Scientist: The target is a SnoaL-like domain-containing protein from Actinomycetes, and the binder is a nanobody.

Target sequence: MTAEPASLAAREAVRDTLAAYTHAGDRYRLDDLAALFTEDGVLEIRGREPARGRAAIVAALTAPGGESRTTRFFVRHFVTNVWFEELTVDVARVASYFAVLTPSGLDHWGRYRDELVPVGDRWLFRHRRVTVDAAAPDSSVPAELLR

Starting nanobody: EVQLVESGGGLVQPGGSLRLSCAASGRTSGIKQMAWFRQAPGQEREFVAGILVRSGYTLYADSVRGRFTNSRDNSKNTLYLQMNSLRAEDTAVYYCAAEGPGWMWNTFGEGVFEYWGQGTLVTVSS

Predicted starting complex, target first:
Amino acid sequence: MTAEPASLAAREAVRDTLAAYTHAGDRYRLDDLAALFTEDGVLEIRGREPARGRAAIVAALTAPGGESRTTRFFVRHFVTNVWFEELTVDVARVASYFAVLTPSGLDHWGRYRDELVPVGDRWLFRHRRVTVDAAAPDSSVPAELLR
Amino acid sequence: EVQLVESGGGLVQPGGSLRLSCAASGRTSGIKQMAWFRQAPGQEREFVAGILVRSGYTLYADSVRGRFTNSRDNSKNTLYLQMNSLRAEDTAVYYCAAEGPGWMWNTFGEGVFEYWGQGTLVTVSS
Repeated sequence: MTAEPASLAAREAVRDTLAAYTHAGDRYRLDDLAALFTEDGVLEIRGREPARGRAAIVAALTAPGGESRTTRFFVRHFVTNVWFEELTVDVARVASYFAVLTPSGLDHWGRYRDELVPVGDRWLFRHRRVTVDAAAPDSSVPAELLR
Repeated sequence: EVQLVESGGGLVQPGGSLRLSCAASGRTSGIKQMAWFRQAPGQEREFVAGILVRSGYTLYADSVRGRFTNSRDNSKNTLYLQMNSLRAEDTAVYYCAAEGPGWMWNTFGEGVFEYWGQGTLVTVSS
């Protein structure tokens, strides 16, 4: 018998936040993506300095020289194997895999390690750690991220 | 280091055609994407067409879609831009650009390109 499990509503809200992150990122809606973090939330990509706070998160993900929807090509993050390692009324710790596709096919893949907290009727990231495990030979993923 | 050299510009009548070339040399094995940009006098440099090197996936600016075709000769590391049905508003200096090893952005936006050619002038006039 496990400890008192969290409600299905909390699990669904956490899954919704994981999905919302992916949709926001793939559509380059970085303000929407950053809003999925708490105000002091941290996005950490292994091999880079952590981005602390929503403004830093937007800055870390912003392409140099600005953006245009007319110059973007598609990216699709597929998140799978969502595993709740811990779920209480105060915190969710979640592990998952991701794979990224571009017009050139499978580009890179890795793991998320997430800590989320309840804020109102949502669950927001307090910390997301991104680990890129491997990349296709033609990927633009920097070599320092694959260590 | 990558060097890009454009060629094929010139004077052409409206409705005419022109083929631009961009020869890449140096450490070209790391080039993942290339693009054409153009700049008319007094205007900002603007995106024309981009290509993902491995797959051949091409994205065109709305203003040139259906008239311009990107292609690449892998054996010569050369990018081509076939420009058909040319109009006066296509008059510009055309630049070839290539992205070096970089960050994970899914865009042909000007800021992701590290290497640029000197440009080749295309003039469309009657």

Where does it sit?

Colleague: Against the target's Thr62 to Val75 region and its loops around Pro103 and Asp138. Numbering runs sequentially along each chain, without an antibody scheme. Structures and shifts in binding alike are predictions, not measurements.

Scientist: Every change I name is in the binder. What about glutamate in place of Ser55, aspartate in place of Asn106 and tyrosine in place of Phe108?

Colleague: Ser55, in CDR2, hydrogen-bonds to target Ser104. In CDR3, Asn106 and Phe108 pair backbones with target Phe73 and Thr71, respectively. This is a large predicted loss, with no reliable placement. Two new negative charges may be costly to bury. The starting design remains the incumbent, the best so far, on which each variant is built.

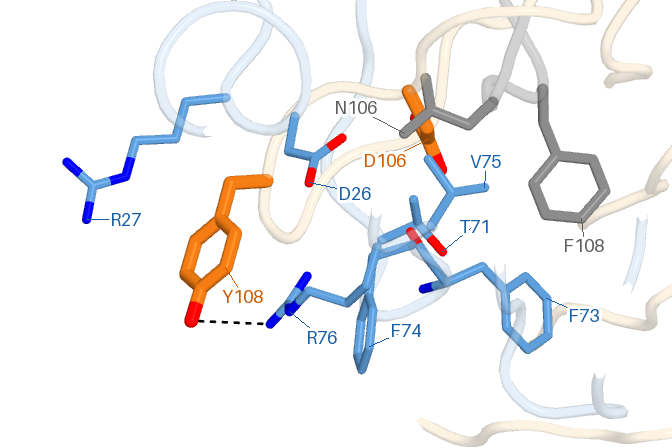
Aspartate in place of Asn106 and tyrosine in place of Phe108 near target Thr71 and Phe73, with old side chains gray, new ones orange and the target blue. Dashes in these pictures mark polar contacts in a single prediction; the discussion ignores those that don't recur across predictions.

Scientist: And serine in place of Gly102, methionine in place of Gly109 and leucine in place of Gly111?

Colleague: These CDR3 glycines graze the target near Ser140, Thr71 and Pro64, respectively. The variant is far less likely to bind, by the model, and finds no dependable pose. The loop may need glycine's small size or flexibility somewhere.

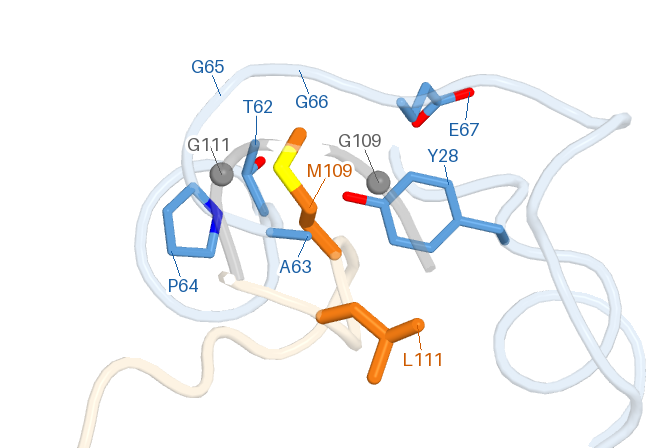
Methionine in place of Gly109 and leucine in place of Gly111, overlaid on the earlier pose near target Pro64 and Glu67.

Scientist: How about arginine in place of Gln33, tryptophan in place of Met104 and glycine in place of Asn106?

Colleague: Gln33, in CDR1, brushes target Phe73, Met104 brushes target Val141, and Asn106 hydrogen-bonds to target Arg72 and Phe73. Together they give a predicted gain and become the incumbent. Arg33 hydrogen-bonds to target Ser140, Trp104 rests against target Phe73, Thr102 and Ser140, and Gly106 keeps the backbone bond. The larger ring plausibly fills space better, though no change is isolated.

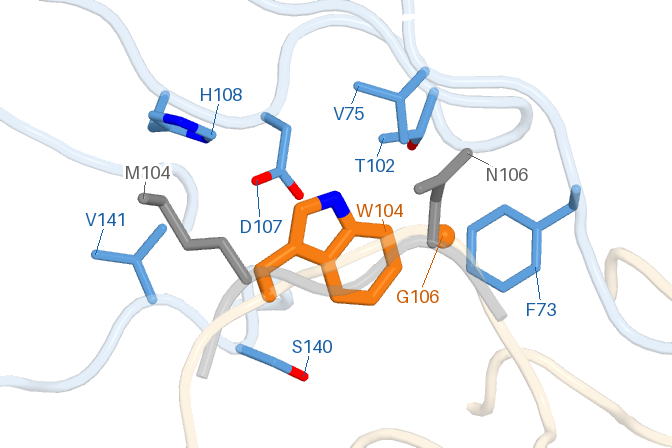
Tryptophan in place of Met104 and glycine in place of Asn106, near target Phe73 and Ser140.

Scientist: What of leucine in place of Tyr57 and arginine in place of Glu99?

Colleague: Tyr57 lies against target Phe73 and Pro103, and Glu99 hydrogen-bonds to target Ser140. The pair is expected to reduce affinity. The binder shifts, Leu57 keeps only Pro103, and Arg99 has no lasting partner. Leucine may be too short to span both rings.

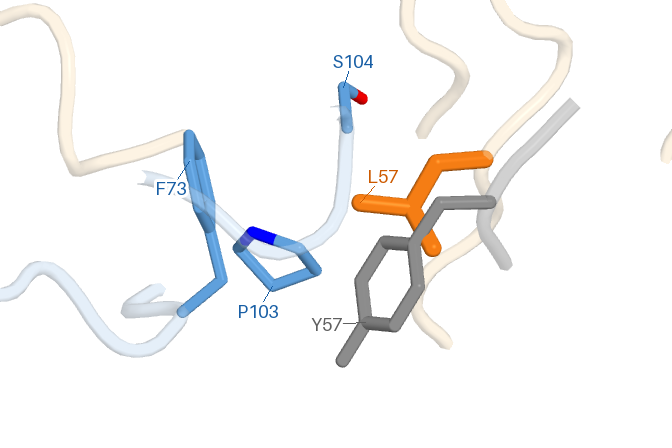
Leucine in place of Tyr57, near target Phe73 and Pro103.

Scientist: And arginine in place of Lys32, lysine in place of Gly102 and glutamine in place of Trp104?

Colleague: Lys32 bonds to the target backbone at Pro137 and Ser139, Gly102 skims target Ser140, and Trp104 covers target Phe73. This is expected to be a weaker binder. Arg32 touches the same loop without those bonds, while Lys102 and Gln104 make no steady contact. Losing the aromatic packing probably contributes.

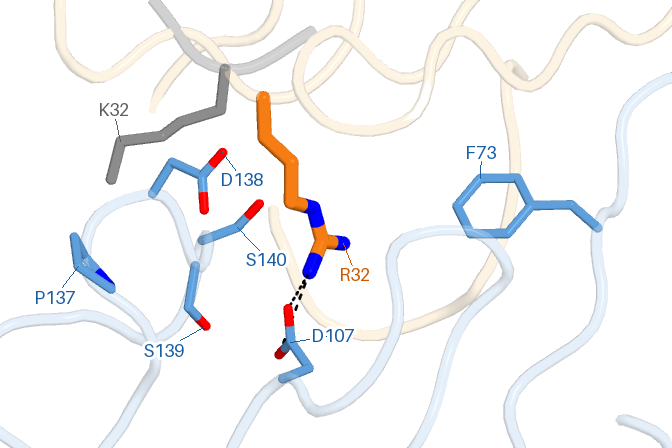
Arginine in place of Lys32, near target Pro137 to Ser140.

Scientist: What about tryptophan in place of Leu59 and leucine in place of Gly102?

Colleague: Leu59 leans on target Thr71, and Gly102 skims target Ser140 and Pro142. The pair is predicted to destabilize the complex. Trp59 bonds to the Thr71 backbone, but Leu102 finds no partner, and the pose moves, separating binder Ser55 from target Ser104. Added bulk may force that move.

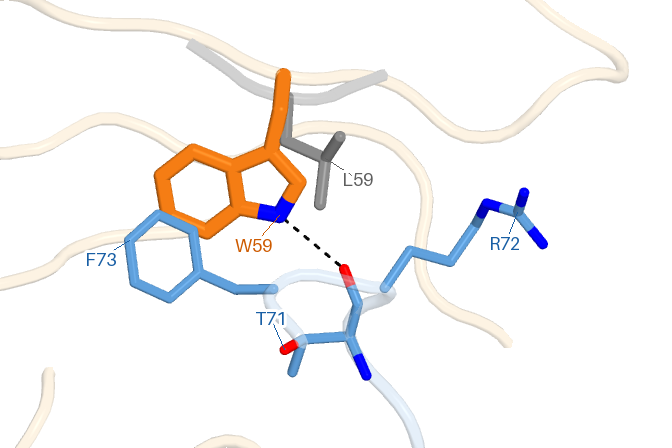
Tryptophan in place of Leu59 near target Thr71 and Phe73, with the old binder overlaid on the new pose.

Scientist: And arginine in place of Tyr57 with methionine in place of Gly102?

Colleague: Tyr57 bridges target Phe73 and Pro103, and Gly102 lies near target Ser140. The predicted loss is large, and no convincing pose emerges. A charge may suit that nonpolar patch poorly, or methionine may crowd the loop.

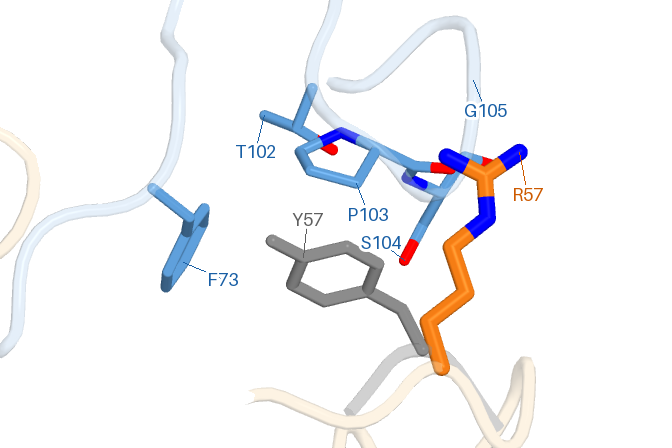
Arginine in place of Tyr57, overlaid on the earlier pose near target Phe73 and Pro103.

Scientist: What about methionine in place of Leu52 and glycine in place of Trp105?

Colleague: Leu52 contacts target Phe73, while Trp105 contacts target Leu61 and Ala63 and bonds to the Leu61 backbone. These changes are expected to enhance affinity, and both carry forward. Met52 keeps Phe73, and Gly105 hardly touches it. Binder Trp103 leaves target Arg48 and Pro142 for Leu61, Thr62 and Ala63, so removing one tryptophan seems to make room for its neighbor.

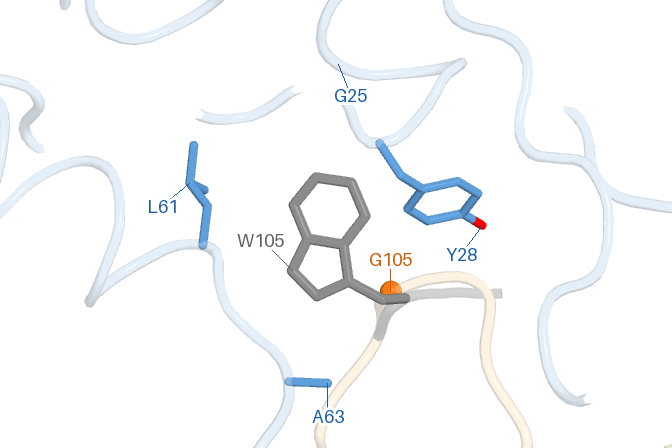
Glycine in place of Trp105, near target Leu61 and Ala63.

Scientist: And asparagine in place of Arg54 with arginine in place of Phe108?

Colleague: Arg54 lies along target Pro137 and Asp138, and Phe108 holds target Thr71 and Phe73. This is expected to be a much weaker binder. Asn54 gains hydrogen bonds, but Arg108 turns to target Tyr28, and the shifted pose breaks binder Gly106's backbone bond. The new polar contacts apparently cannot replace that anchoring.

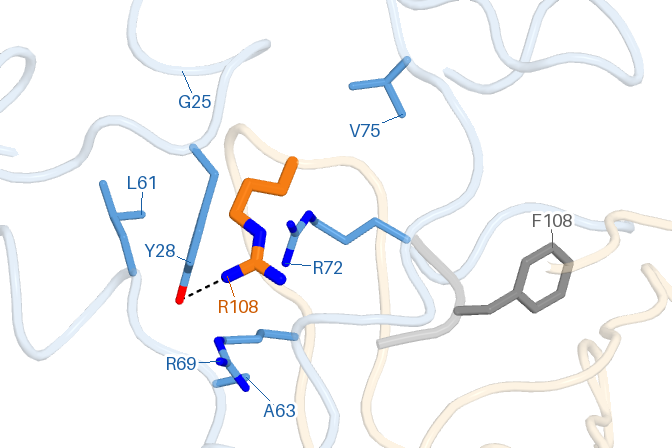
Arginine in place of Phe108 near target Tyr28, with the old binder overlaid on the new pose.

Scientist: How about serine in place of Arg33, tyrosine in place of Arg54 and phenylalanine in place of Trp104?

Colleague: All three meet the target between Pro137 and Leu145, with Arg33 bonding to Ser140. Binding becomes far less likely, by the model, with no trustworthy pose. Disturbing three holds on one stretch may be too much.

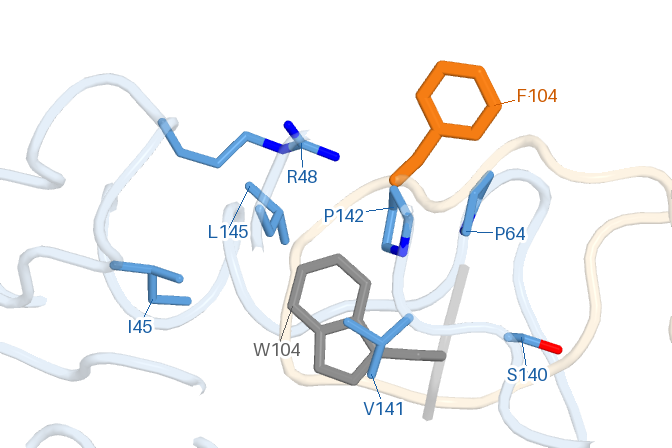
Phenylalanine in place of Trp104, overlaid on the earlier pose near target Val141 and Leu145.

Scientist: And serine in place of Gly102 with asparagine in place of Thr107?

Colleague: Gly102 grazes target Pro142, and Thr107 hydrogen-bonds to target Thr71. The result is a predicted loss. Asn107 still bonds to Thr71 and Ser102 brushes target Arg48, so the contacts offer no clear explanation.

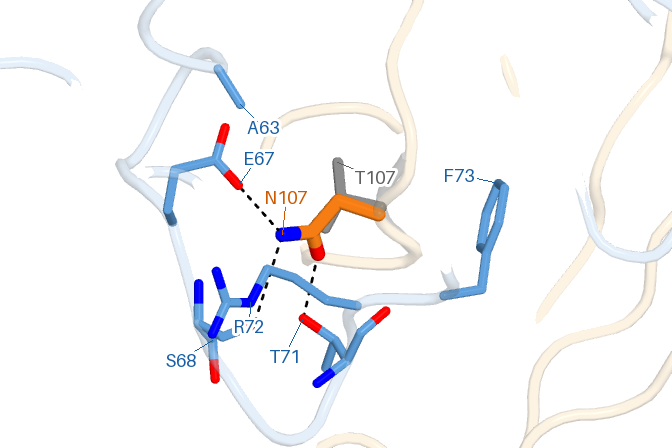
Asparagine in place of Thr107, near target Glu67 and Thr71.

Scientist: What of isoleucine in place of both Ser55 and Phe108?

Colleague: Ser55 bonds to target Ser104, and Phe108 sits against target Phe73. The pair is predicted to destabilize the complex greatly, leaving its arrangement uncertain. Isoleucine offers neither a hydroxyl nor a flat ring, and either absence could matter.

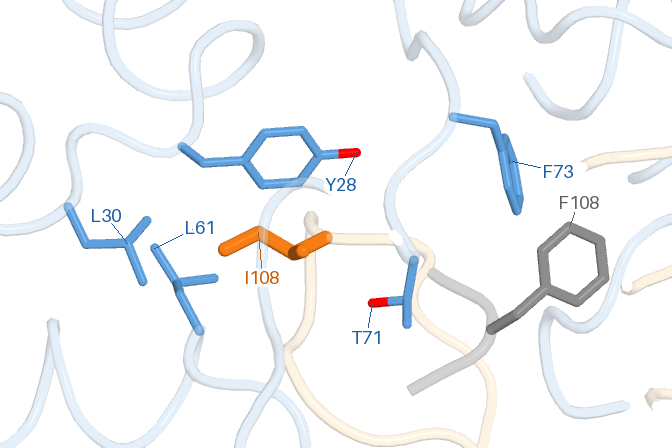
Isoleucine in place of Phe108, overlaid on the earlier pose near target Thr71 and Phe73.

Scientist: And tyrosine in place of both Trp103 and Gly111?

Colleague: Trp103 covers target Leu61 through Pro64, and Gly111 just reaches target Pro64 and Gly65. This is expected to reduce affinity sharply. Tyr103 keeps only Ala63 and Pro64, while Tyr111 adds hydrogen bonds to target Gly66 and Glu67. Reduced coverage or loop strain may outweigh them.

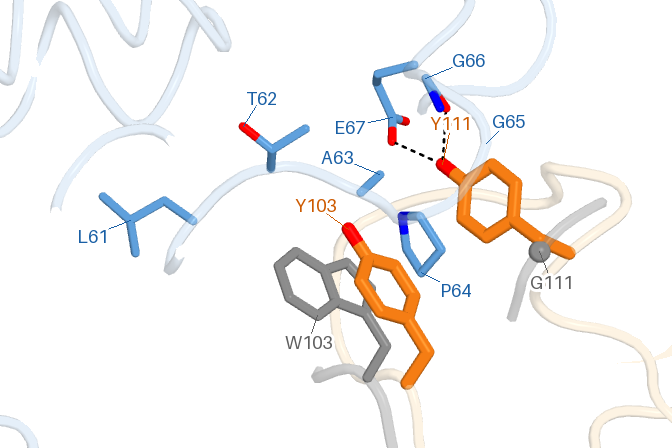
Tyrosine in place of Trp103 and Gly111, near target Leu61 to Glu67.

Scientist: What about methionine in place of Trp103 and leucine in place of Thr107?

Colleague: Trp103 covers that same stretch, and Thr107 bonds to target Thr71. The variant is less likely to bind, by the model. The binder repositions, with Met103 grazing target Pro142 and Leu107 meeting target Ile45. The ring and hydroxyl probably help locate CDR3.

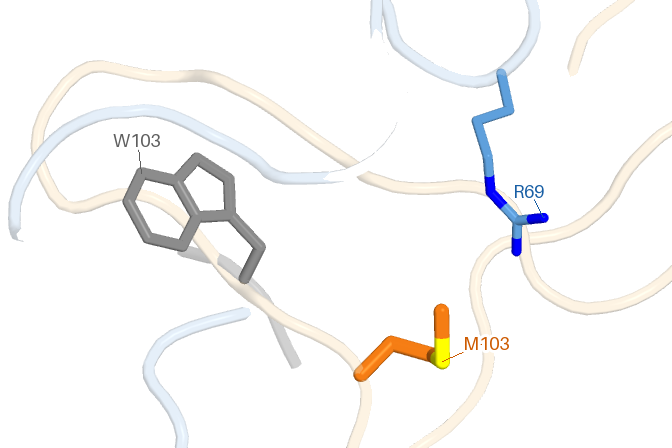
Methionine in place of Trp103 near target Arg69, with the old binder overlaid on the new pose.

Scientist: And threonine in place of Glu99 with alanine in place of Gly109?

Colleague: Glu99 hydrogen-bonds to target Ser140, and Gly109 scarcely meets target Thr71. The pair is predicted to stabilize the complex and joins the incumbent. Ala109 nestles against target Glu67. Thr99 has no steady contact, but binder Gly102 now pairs backbones with Ser140, and binder Pro101 meets target Pro142. The shorter threonine may let the loop settle closer, though alanine could also be responsible.

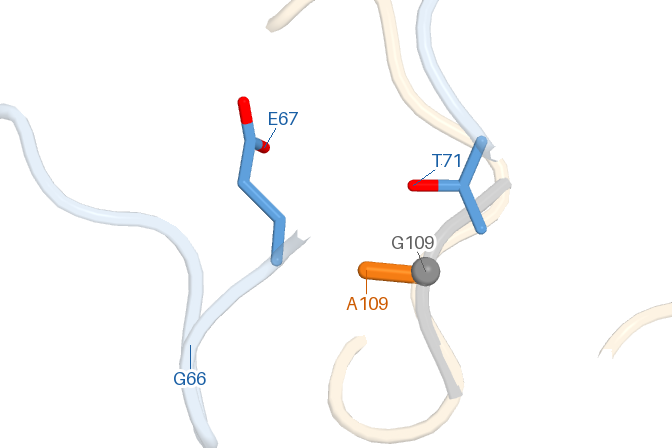
Alanine in place of Gly109, near target Glu67 and Thr71.

Scientist: What of phenylalanine in place of Tyr57 and asparagine in place of Gly106?

Colleague: Tyr57 rests on target Phe73 and Pro103, and Gly106 pairs backbones with Phe73. A large predicted loss follows. Those contacts survive and Asn106 even adds target Val75, so the contacts leave this unexplained.

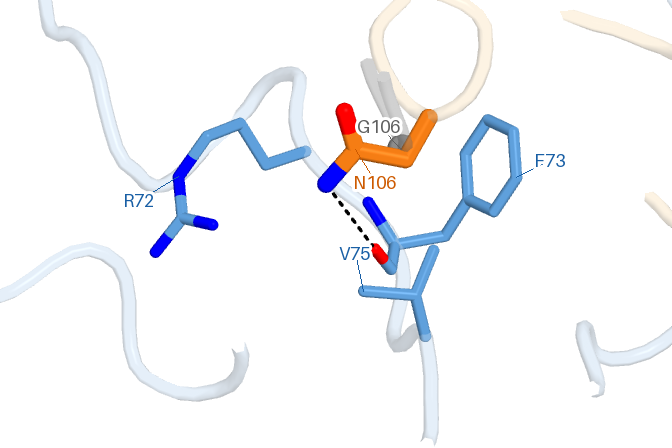
Asparagine in place of Gly106, near target Phe73 and Val75.

Scientist: And tryptophan in place of Gly105, serine in place of Thr107 and glycine in place of Ala109?

Colleague: Gly105 brushes target Phe73, Thr107 bonds to target Glu67 and Thr71, and Ala109 touches Glu67. This is expected to be a far weaker binder. Trp105 reaches target Val75 and His108, but Ser107 loses Thr71, Gly109 loses Glu67, and binder Arg33 loses both its partners. The added ring may displace its neighbors.

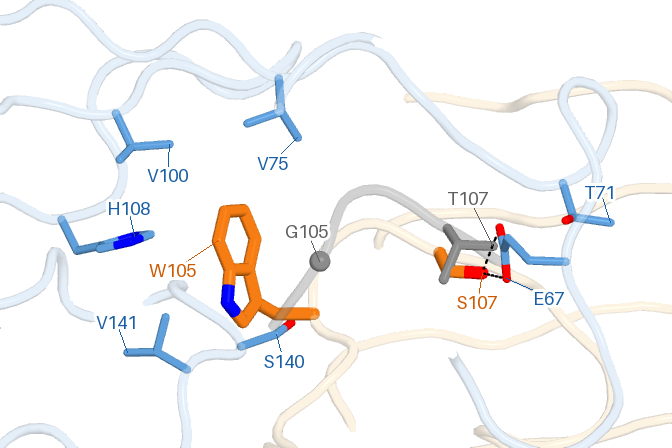
Tryptophan in place of Gly105 and serine in place of Thr107, near target Glu67, Val75 and His108.

Scientist: How about valine in place of Gly106 and tryptophan in place of Gly111?

Colleague: Gly106 bonds to the target's Phe73 backbone, and Gly111 skims target Pro64. The pair is expected to reduce affinity greatly. Val106 keeps the bond and Trp111 spreads over target Ala63 to Gly65, but binder Trp103 loses target Leu61 and binder Pro101 loses target Pro142. Bulk may distort CDR3.

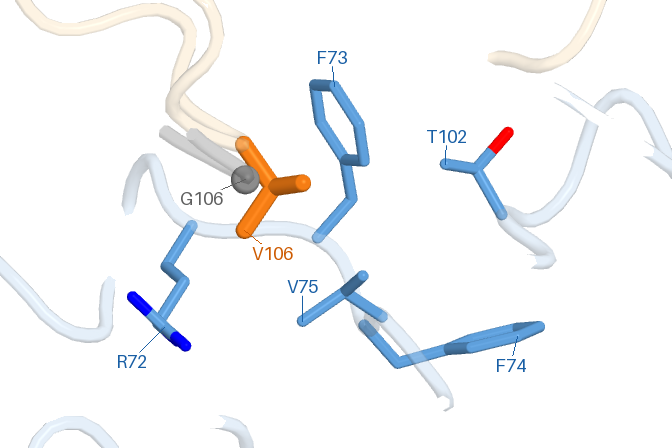
Valine in place of Gly106, near target Phe73 and Val75.

Scientist: Which design is best overall?

Colleague: The incumbent carrying Arg33, Met52, Thr99, Trp104, Gly105, Gly106 and Ala109. It shows a large predicted gain over the start, with a confidently modelled interface.

Its sequence: EVQLVESGGGLVQPGGSLRLSCAASGRTSGIKRMAWFRQAPGQEREFVAGIMVRSGYTLYADSVRGRFTNSRDNSKNTLYLQMNSLRAEDTAVYYCAATGPGWWGGTFAEGVFEYWGQGTLVTVSS

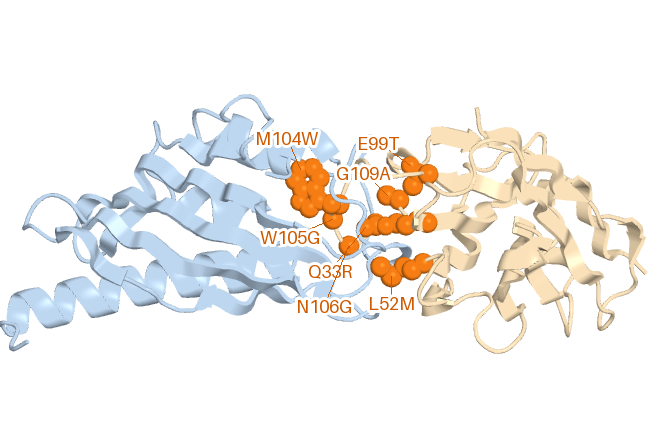
The final complex, with the target pale blue, the binder pale orange and side chains differing from the start as orange spheres.

Scientist: So what does this target want from a binder?

Colleague: The predictions favor surrounding target Phe73 with nonpolar and aromatic side chains, here binder Met52, Tyr57 and Phe108. They favor broad rings at binder 103 and 104, one over target Leu61 to Pro64 and the other against target Ile45, Val141, Pro142 and Leu145. Binder Gly102, Gly106 and Phe108 pair backbones with target Ser140, Phe73 and Thr71, respectively. Polar side chains complete the hold: binder Lys32 and Arg33 on the target's Pro137 to Ser140 loop, and the hydroxyl-bearing Ser55 on target Ser104 and Thr107 on target Glu67 and Thr71.

They also favor small residues around the CDR3 rings, with glycine at binder 102, 105, 106 and 111 and alanine at 109. They disfavor bulk there, and arginine or aliphatic side chains at 57 and 108. Because the changes come in groups, each preference is an inference, but added contacts repeatedly fail to bring a predicted gain.